Substitutions in a nanobody against a VOC family protein

The starting design is a 122-residue nanobody modelled against a VOC family protein, where it sits across helices and a neighbouring patch of strands.

Target sequence: MHDGAGGPVQIMRLDHVVLTVRDVAQTVAFYEQVLGLRHEVFGDGRHALGFGDQKINLHQAGQEFEPKAARPTPGSADLCFITRTPLPTVVDHLSARGVPVEHGPVEKIGALGPMDSVYFRDPSGNLLEVSNYR

Starting nanobody: EVQLVESGGGLVQPGGSLTLSCAASGFTISRFTMAWYRQAPGKKRELVAGISSSGSTFYADSVKGRFTISRDNAKNSVYLQMNSLRAEDTAVYYCAAFGVRPGGPRGFKQYWGQGTLVTVSS

Structure prediction before any mutation:
Amino acid sequence: MHDGAGGPVQIMRLDHVVLTVRDVAQTVAFYEQVLGLRHEVFGDGRHALGFGDQKINLHQAGQEFEPKAARPTPGSADLCFITRTPLPTVVDHLSARGVPVEHGPVEKIGALGPMDSVYFRDPSGNLLEVSNYR
Amino acid sequence: EVQLVESGGGLVQPGGSLTLSCAASGFTISRFTMAWYRQAPGKKRELVAGISSSGSTFYADSVKGRFTISRDNAKNSVYLQMNSLRAEDTAVYYCAAFGVRPGGPRGFKQYWGQGTLVTVSS
Repeated sequence: MHDGAGGPVQIMRLDHVVLTVRDVAQTVAFYEQVLGLRHEVFGDGRHALGFGDQKINLHQAGQEFEPKAARPTPGSADLCFITRTPLPTVVDHLSARGVPVEHGPVEKIGALGPMDSVYFRDPSGNLLEVSNYR
Repeated sequence: EVQLVESGGGLVQPGGSLTLSCAASGFTISRFTMAWYRQAPGKKRELVAGISSSGSTFYADSVKGRFTISRDNAKNSVYLQMNSLRAEDTAVYYCAAFGVRPGGPRGFKQYWGQGTLVTVSS
């Protein structure tokens, strides 16, 4: 008995993820100023950080909306963003904002093949990777 | 020198109103996310309200519908209108700023005021 690729459910893409963060205002400021994400408030005071056709929703640690992750934990995420901005420009931008590059530029393998990446942290300690595909 | 100076705190009866002000000096708030936090005795500092550089506002559940944050970039100030005050709103209220300071020292910054006391007594 198998549920294999090509079953009746066909996932096209990841629409959004939720980050549980230590401080929503600090996080909004970081993602707006450092990564240029678009902050929106929706529903009854929920937060989104938009980019392309996707978004990150935010939960304040200790005040998470239901339904939620079983163990919503600040700093537990490891996310990769793809950009056409050349990595040297990304590195200069991060430096100008005082955001240390923790690792890279280095070669990595993404979902579509080889890419170059740099790594840094958000205010909750989440690991962020920004990459160019080759 | 960078400063955030809060004012407008005081003693008020339940159901009353206060307006808190926060005046910034030494930097321009226009590109910053501005926020109000509060801390009651024995409790952790908590976010009350915020307003992004693009003007998007957000509020703690406990104050939605009662509190309104606004900013006046021309006066380099941010405000918190507090209506329908309750005893549990008693706290020291702090103004905070998060962002990157153009032309100044590089880096993502956070600035905090010294706080203004709000007491709601029954």

Numbering is sequential along each chain. In the binder's CDR3, Phe98 rests on target Ala25 and Gln26, Phe108 on Ala29 and Phe30, Val100 on Arg97, and Arg106 on Ala96. From CDR2, Phe58 lies against target Ala25, His39 and His47. In CDR1, Arg31 and Thr33 meet target Gln33 and Ala29 respectively, while framework Tyr37 and Lys64 hydrogen-bond to target Asp23 and the backbone of Asp44.

All structures and outcomes here are computed, with no experiment behind them. Each trial alters the incumbent, the best design so far.

Trial 1. What does Arg31Lys/Phe108Trp do to predicted affinity? Prediction: It leaves it about the same, and the incumbent stays. Lysine keeps the backbone hydrogen bond to target Gln33. Tryptophan still covers target Ala29 and Phe30 and extends to Gln33 and Val34, yet the pair gains no clear advantage.

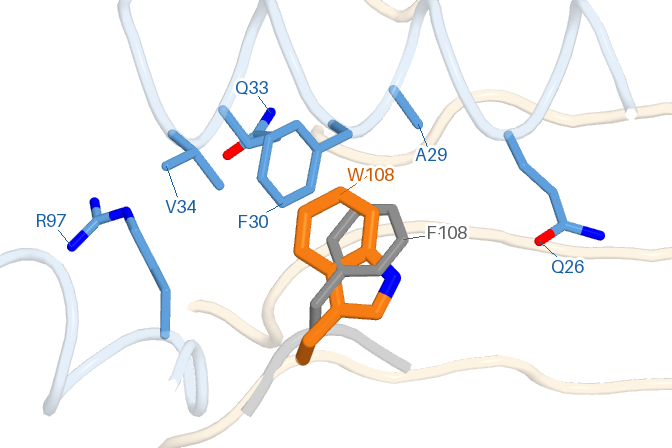
Phe108Trp, with the old side chain gray, the new one orange, and target residues including Ala29, Phe30 and Val34 blue. Throughout, dashed lines are the polar contacts of just the one model drawn; the text follows the consensus of the predictions, so the two can differ.

Trial 2. Does Phe58Leu do anything to modelled binding? Prediction: Yes, it weakens it greatly. The phenyl ring spans target Ala25, His39 and His47, whereas the leucine variant finds no reliable pose. A flat aromatic face probably suits these histidines better than a branched side chain.

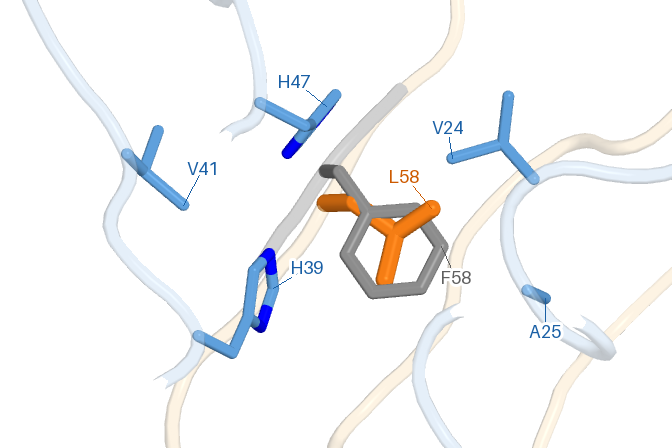
Phe58Leu beside target Ala25, His39 and His47.

Trial 3. Is Phe98Tyr expected to outperform the incumbent? Prediction: No, it underperforms. Phenylalanine lies on target Ala25 and Gln26, but with tyrosine the nanobody's placement is uncertain. The added hydroxyl may lack room or a hydrogen-bond partner against this helix.

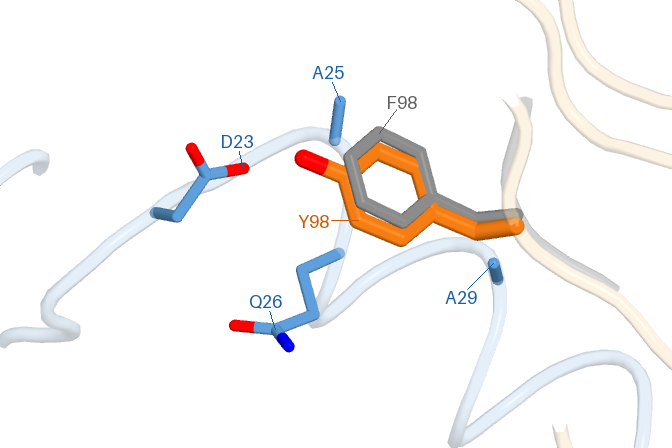
Phe98Tyr near target Asp23, Ala25 and Gln26.

Trial 4. Would Val100Glu be expected to raise or lower binding? Prediction: Lower it, most likely by a lot. Valine leans on target Arg97, and although glutamate could in principle pair with that charge, no convincing complex forms. The contact may depend on the arginine's nonpolar stem.

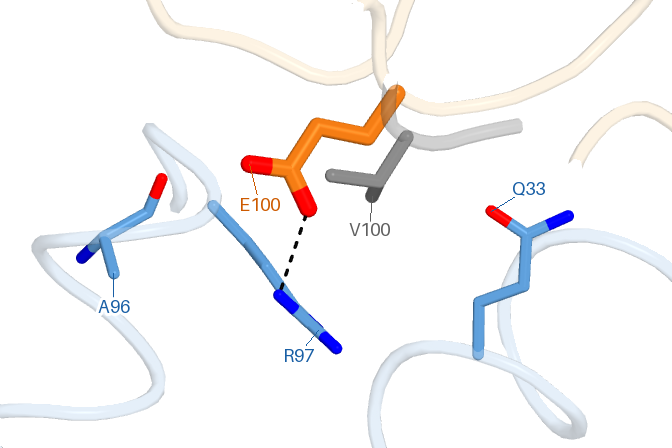
Val100Glu with target Gln33, Ala96 and Arg97.

Trial 5. What does Phe108Trp alone do to computed affinity? Prediction: It leaves it essentially unchanged, so phenylalanine stays. The larger ring again adds target Gln33 and Val34 and preserves the backbone bond to Arg97. The site appears to accept extra bulk without rewarding it.

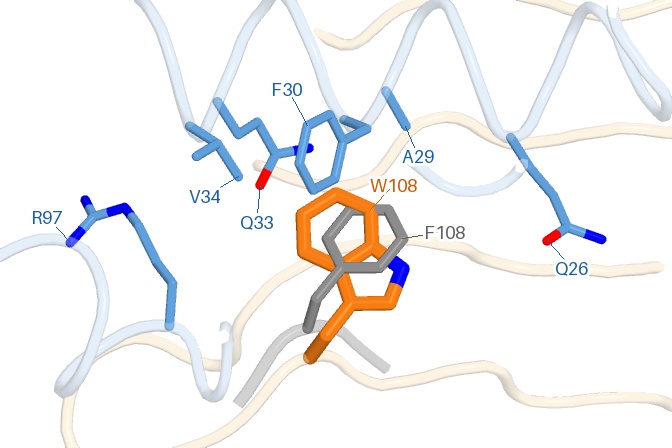
Phe108Trp among target Ala29, Phe30, Gln33 and Val34.

Trial 6. Does Phe98Val affect predicted binding at all? Prediction: Yes, it weakens it. Without the ring over target Ala25 and Gln26, no dependable pose emerges. Valine may be too short, and since tyrosine also loses, the fit seems particular to phenylalanine.

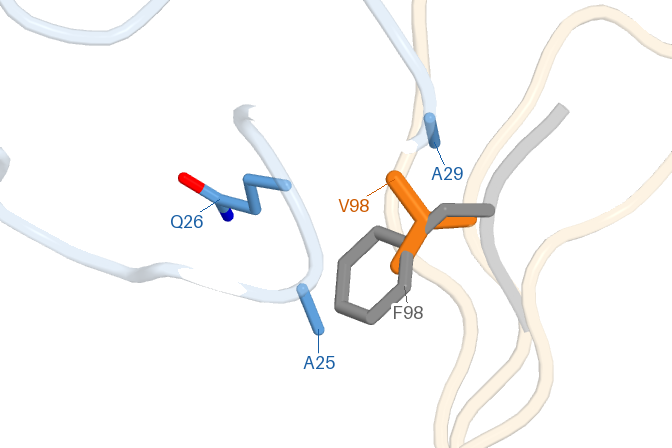
Phe98Val beside target Ala25, Gln26 and Ala29.

Trial 7. Does Phe58Val/Arg106Phe beat the incumbent in modelled binding? Prediction: No, it falls far short. The pair replaces the ring against target His39 and His47 and the arginine against Ala96, leaving the pose unresolved. Losing the ring is a plausible cause, given trial 2, but either substitution could contribute.

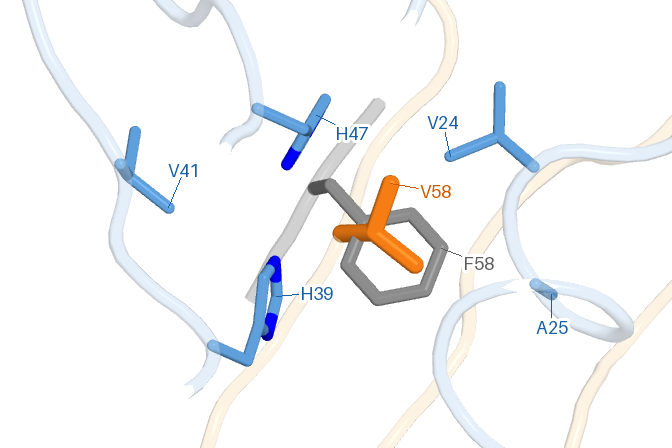
Phe58Val near target Ala25, His39 and His47.

Trial 8. Is Gly99Ile likely to raise or lower predicted binding? Prediction: Lower it sharply. This CDR3 glycine only grazes target Gln33, and the isoleucine variant cannot be placed with confidence. The loop may need glycine's small size or backbone freedom.

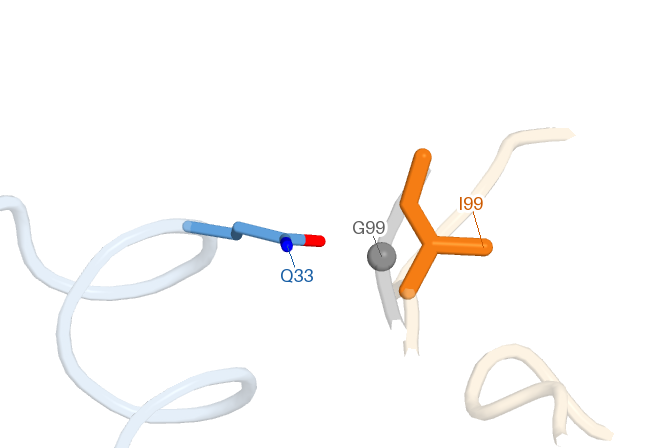
Gly99Ile next to target Gln33.

Trial 9. What happens to computed affinity with Ser52Arg/Phe108Asp? Prediction: It drops steeply. Binder Ser52 lightly brushes target Val28, Glu32 and His39, while binder Phe108 covers Ala29 and Phe30. No trustworthy pose remains. Arginine may crowd its site, or aspartate may put charge on a nonpolar patch; the trial cannot separate them.

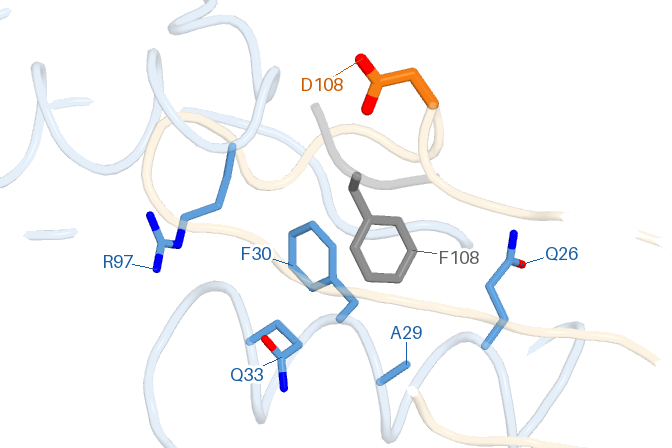
Phe108Asp, overlaid on the earlier design's pose, with target Ala29, Phe30 and Arg97.

Trial 10. Does Phe58Asn change modelled binding? Prediction: Yes, it weakens it severely. A small polar amide replaces the ring on target Ala25, His39 and His47, and the docking becomes uncertain. Hydrogen-bonding ability seems a poor substitute for aromatic surface here.

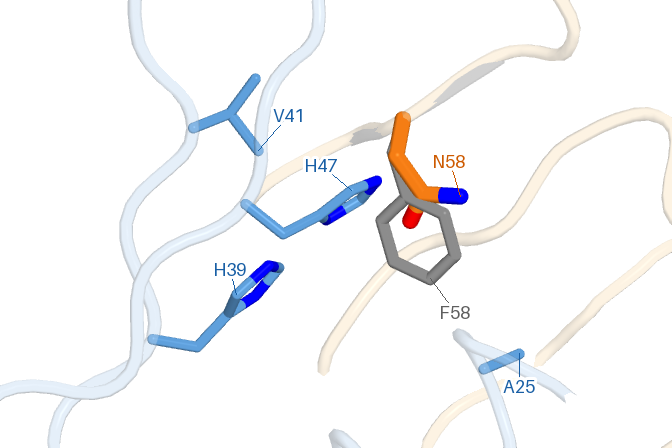
Phe58Asn, overlaid on the earlier design's pose, with target Ala25, His39 and His47.

Trial 11. Is Ala35Tyr/Phe108Gly predicted to outperform the incumbent? Prediction: No, it does far worse. Binder Ala35 only skims target Ala25, so tyrosine may not fit, while glycine removes the side chain covering target Ala29 and Phe30. Either could explain the lack of a reliable pose.

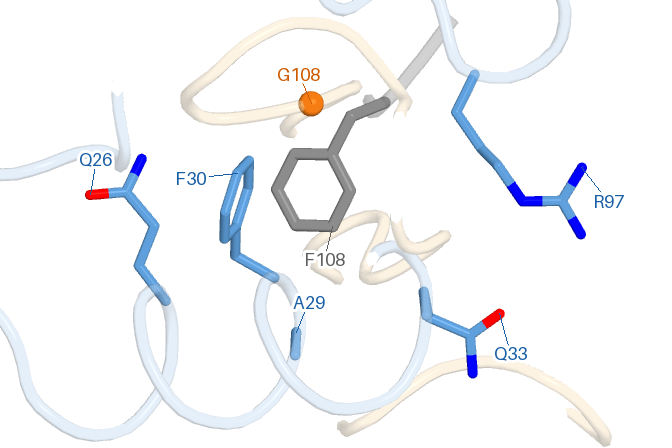
Phe108Gly, overlaid on the earlier design's pose, with target Gln26, Ala29 and Phe30.

Trial 12. Relative to the incumbent, would Arg31Thr be expected to raise or lower binding? Prediction: Raise it, and this variant becomes the incumbent. The backbone hydrogen bond to target Gln33 fades to a light touch, but binder Thr33, Phe58 and Val100 gain contact with target Ala25, Val41 and Gln33 respectively. The shorter side chain may let the loops settle closer.

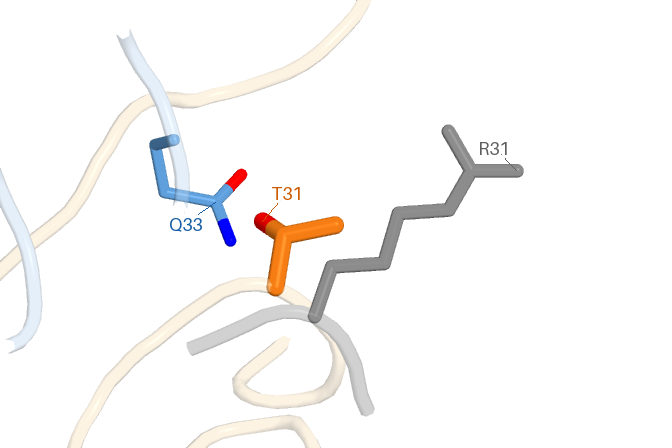
Arg31Thr beside target Gln33.

Trial 13. What does Phe58Leu/Arg106Asp do to predicted affinity? Prediction: It reduces it greatly. In the incumbent, Phe58 spans target Ala25, His39, Val41 and His47, and binder Arg106 hydrogen-bonds to target Ser95. The variant has no credible pose. Phe58Leu is already damaging alone, so the aspartate's share is unclear.

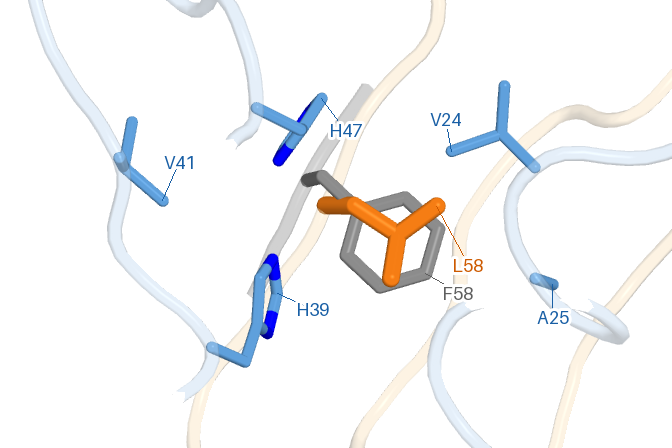
Phe58Leu among target Ala25, His39, Val41 and His47.

Trial 14. Does Ser56Trp do anything to computed binding? Prediction: Yes, it weakens it greatly. This CDR2 serine scarcely meets target His39, whereas tryptophan lies against His39 and Val41. Meanwhile binder Val100 loses target Gln33. The bulky ring may shift the nanobody, though these contacts hardly explain so large a loss.

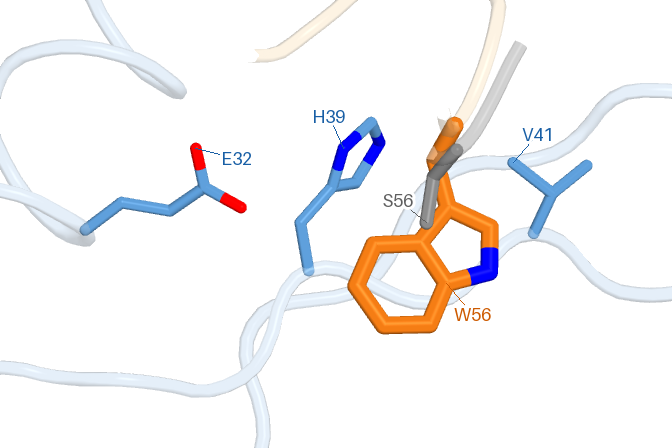
Ser56Trp near target Glu32, His39 and Val41.

Trial 15. Does Arg101Val surpass the incumbent in modelled binding? Prediction: Yes, it does, and it is carried forward. Neither residue at this CDR3 position keeps a lasting contact with the target, so contacts do not explain the gain. Beta-branched valine might steady the loop.

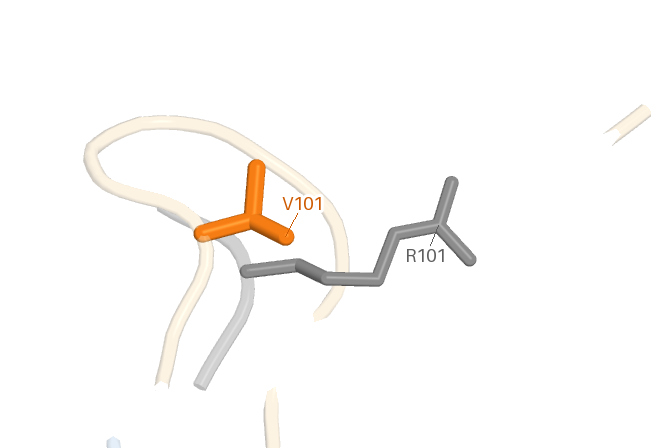
Arg101Val, with no target residue near enough to draw.

Trial 16. Would Pro102Leu/Phe108Leu be expected to raise or lower binding? Prediction: Raise it, and both substitutions join the incumbent. Binder Leu102 rests on target Arg97, where proline has no steady contact. Binder Leu108 keeps target Ala29 and Phe30 and adds Gln26, but loses the backbone bond to Arg97. Elsewhere, binder Ser53 gains hydrogen bonds to target Glu32 and Gln33, and binder Gly103 pairs its backbone with target Ala96. CDR3 may be settling into a closer fit, but neither substitution can be credited alone.

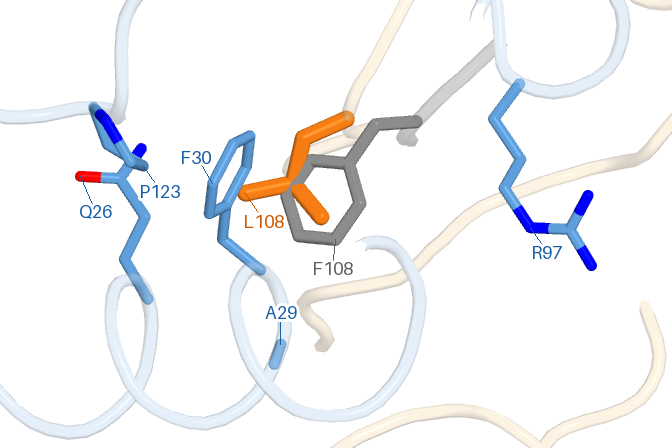
Phe108Leu among target Gln26, Ala29, Phe30 and Arg97.

Trial 17. What does Arg106Asp do to predicted affinity? Prediction: It reduces it sharply, and the incumbent stays. Arginine only brushes target Arg97 and Gly98, and aspartate only Gly98. However, binder Gly107 loses its backbone bond to target Gly98, and binder Leu108 trades target Gln26 and Ala29 for Val99. This suggests that the short acidic side chain disturbs the adjoining loop.

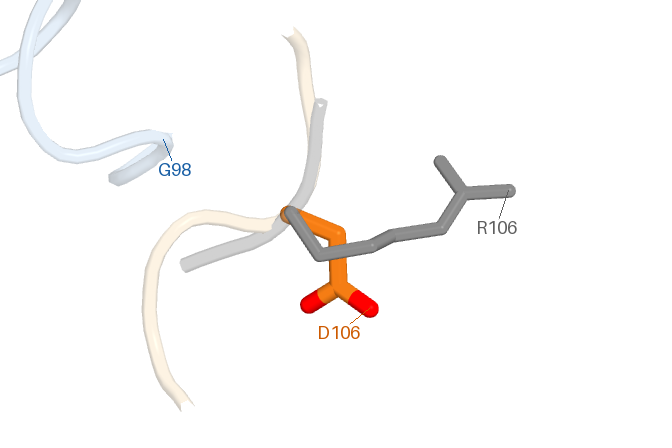
Arg106Asp beside target Gly98.

The best design overall carries Arg31Thr/Arg101Val/Pro102Leu/Phe108Leu. It is predicted to bind far better than the start, with a confidently modelled interface.

Final nanobody: EVQLVESGGGLVQPGGSLTLSCAASGFTISTFTMAWYRQAPGKKRELVAGISSSGSTFYADSVKGRFTISRDNAKNSVYLQMNSLRAEDTAVYYCAAFGVVLGGPRGLKQYWGQGTLVTVSS

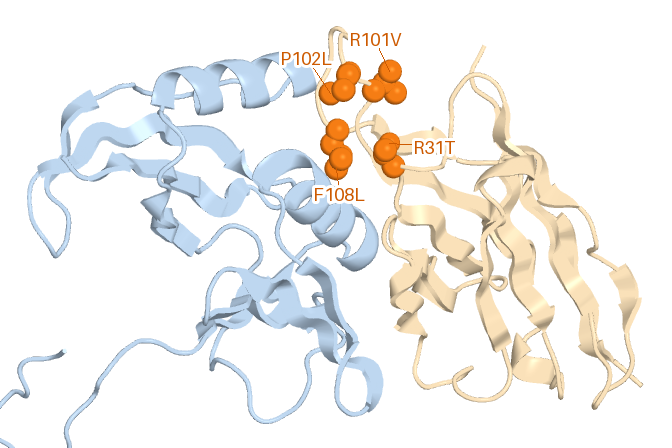
The whole final complex, with the target pale blue, the binder pale orange, and side chains that differ from the start as orange spheres.

Against this target, the predictions favor well-fitted nonpolar side chains on the binder: phenylalanine at 58 against target Ala25, His39, Val41 and His47, phenylalanine at 98 over Ala25 and Gln26, and valine at 100 against Arg97. Binder position 108 suits a sizeable hydrophobic residue over target Ala29 and Phe30, with leucine doing best when accompanied by Leu102. Around this core, binder Tyr37, Ser53, Ser54, Ser56 and Lys64 supply hydrogen bonds, as do the backbones of Thr31, Gly103 and Gly107.

In the binder's loops, the predictions also favor threonine at 31 and valine at 101 over arginine, while retaining Gly99 and Arg106. They disfavor losing the ring at 58, tyrosine or valine at 98, tryptophan at 56, glutamate at 100 and aspartate at 106. Aspartate and glycine at 108 are suspect too, though each appears only alongside another substitution.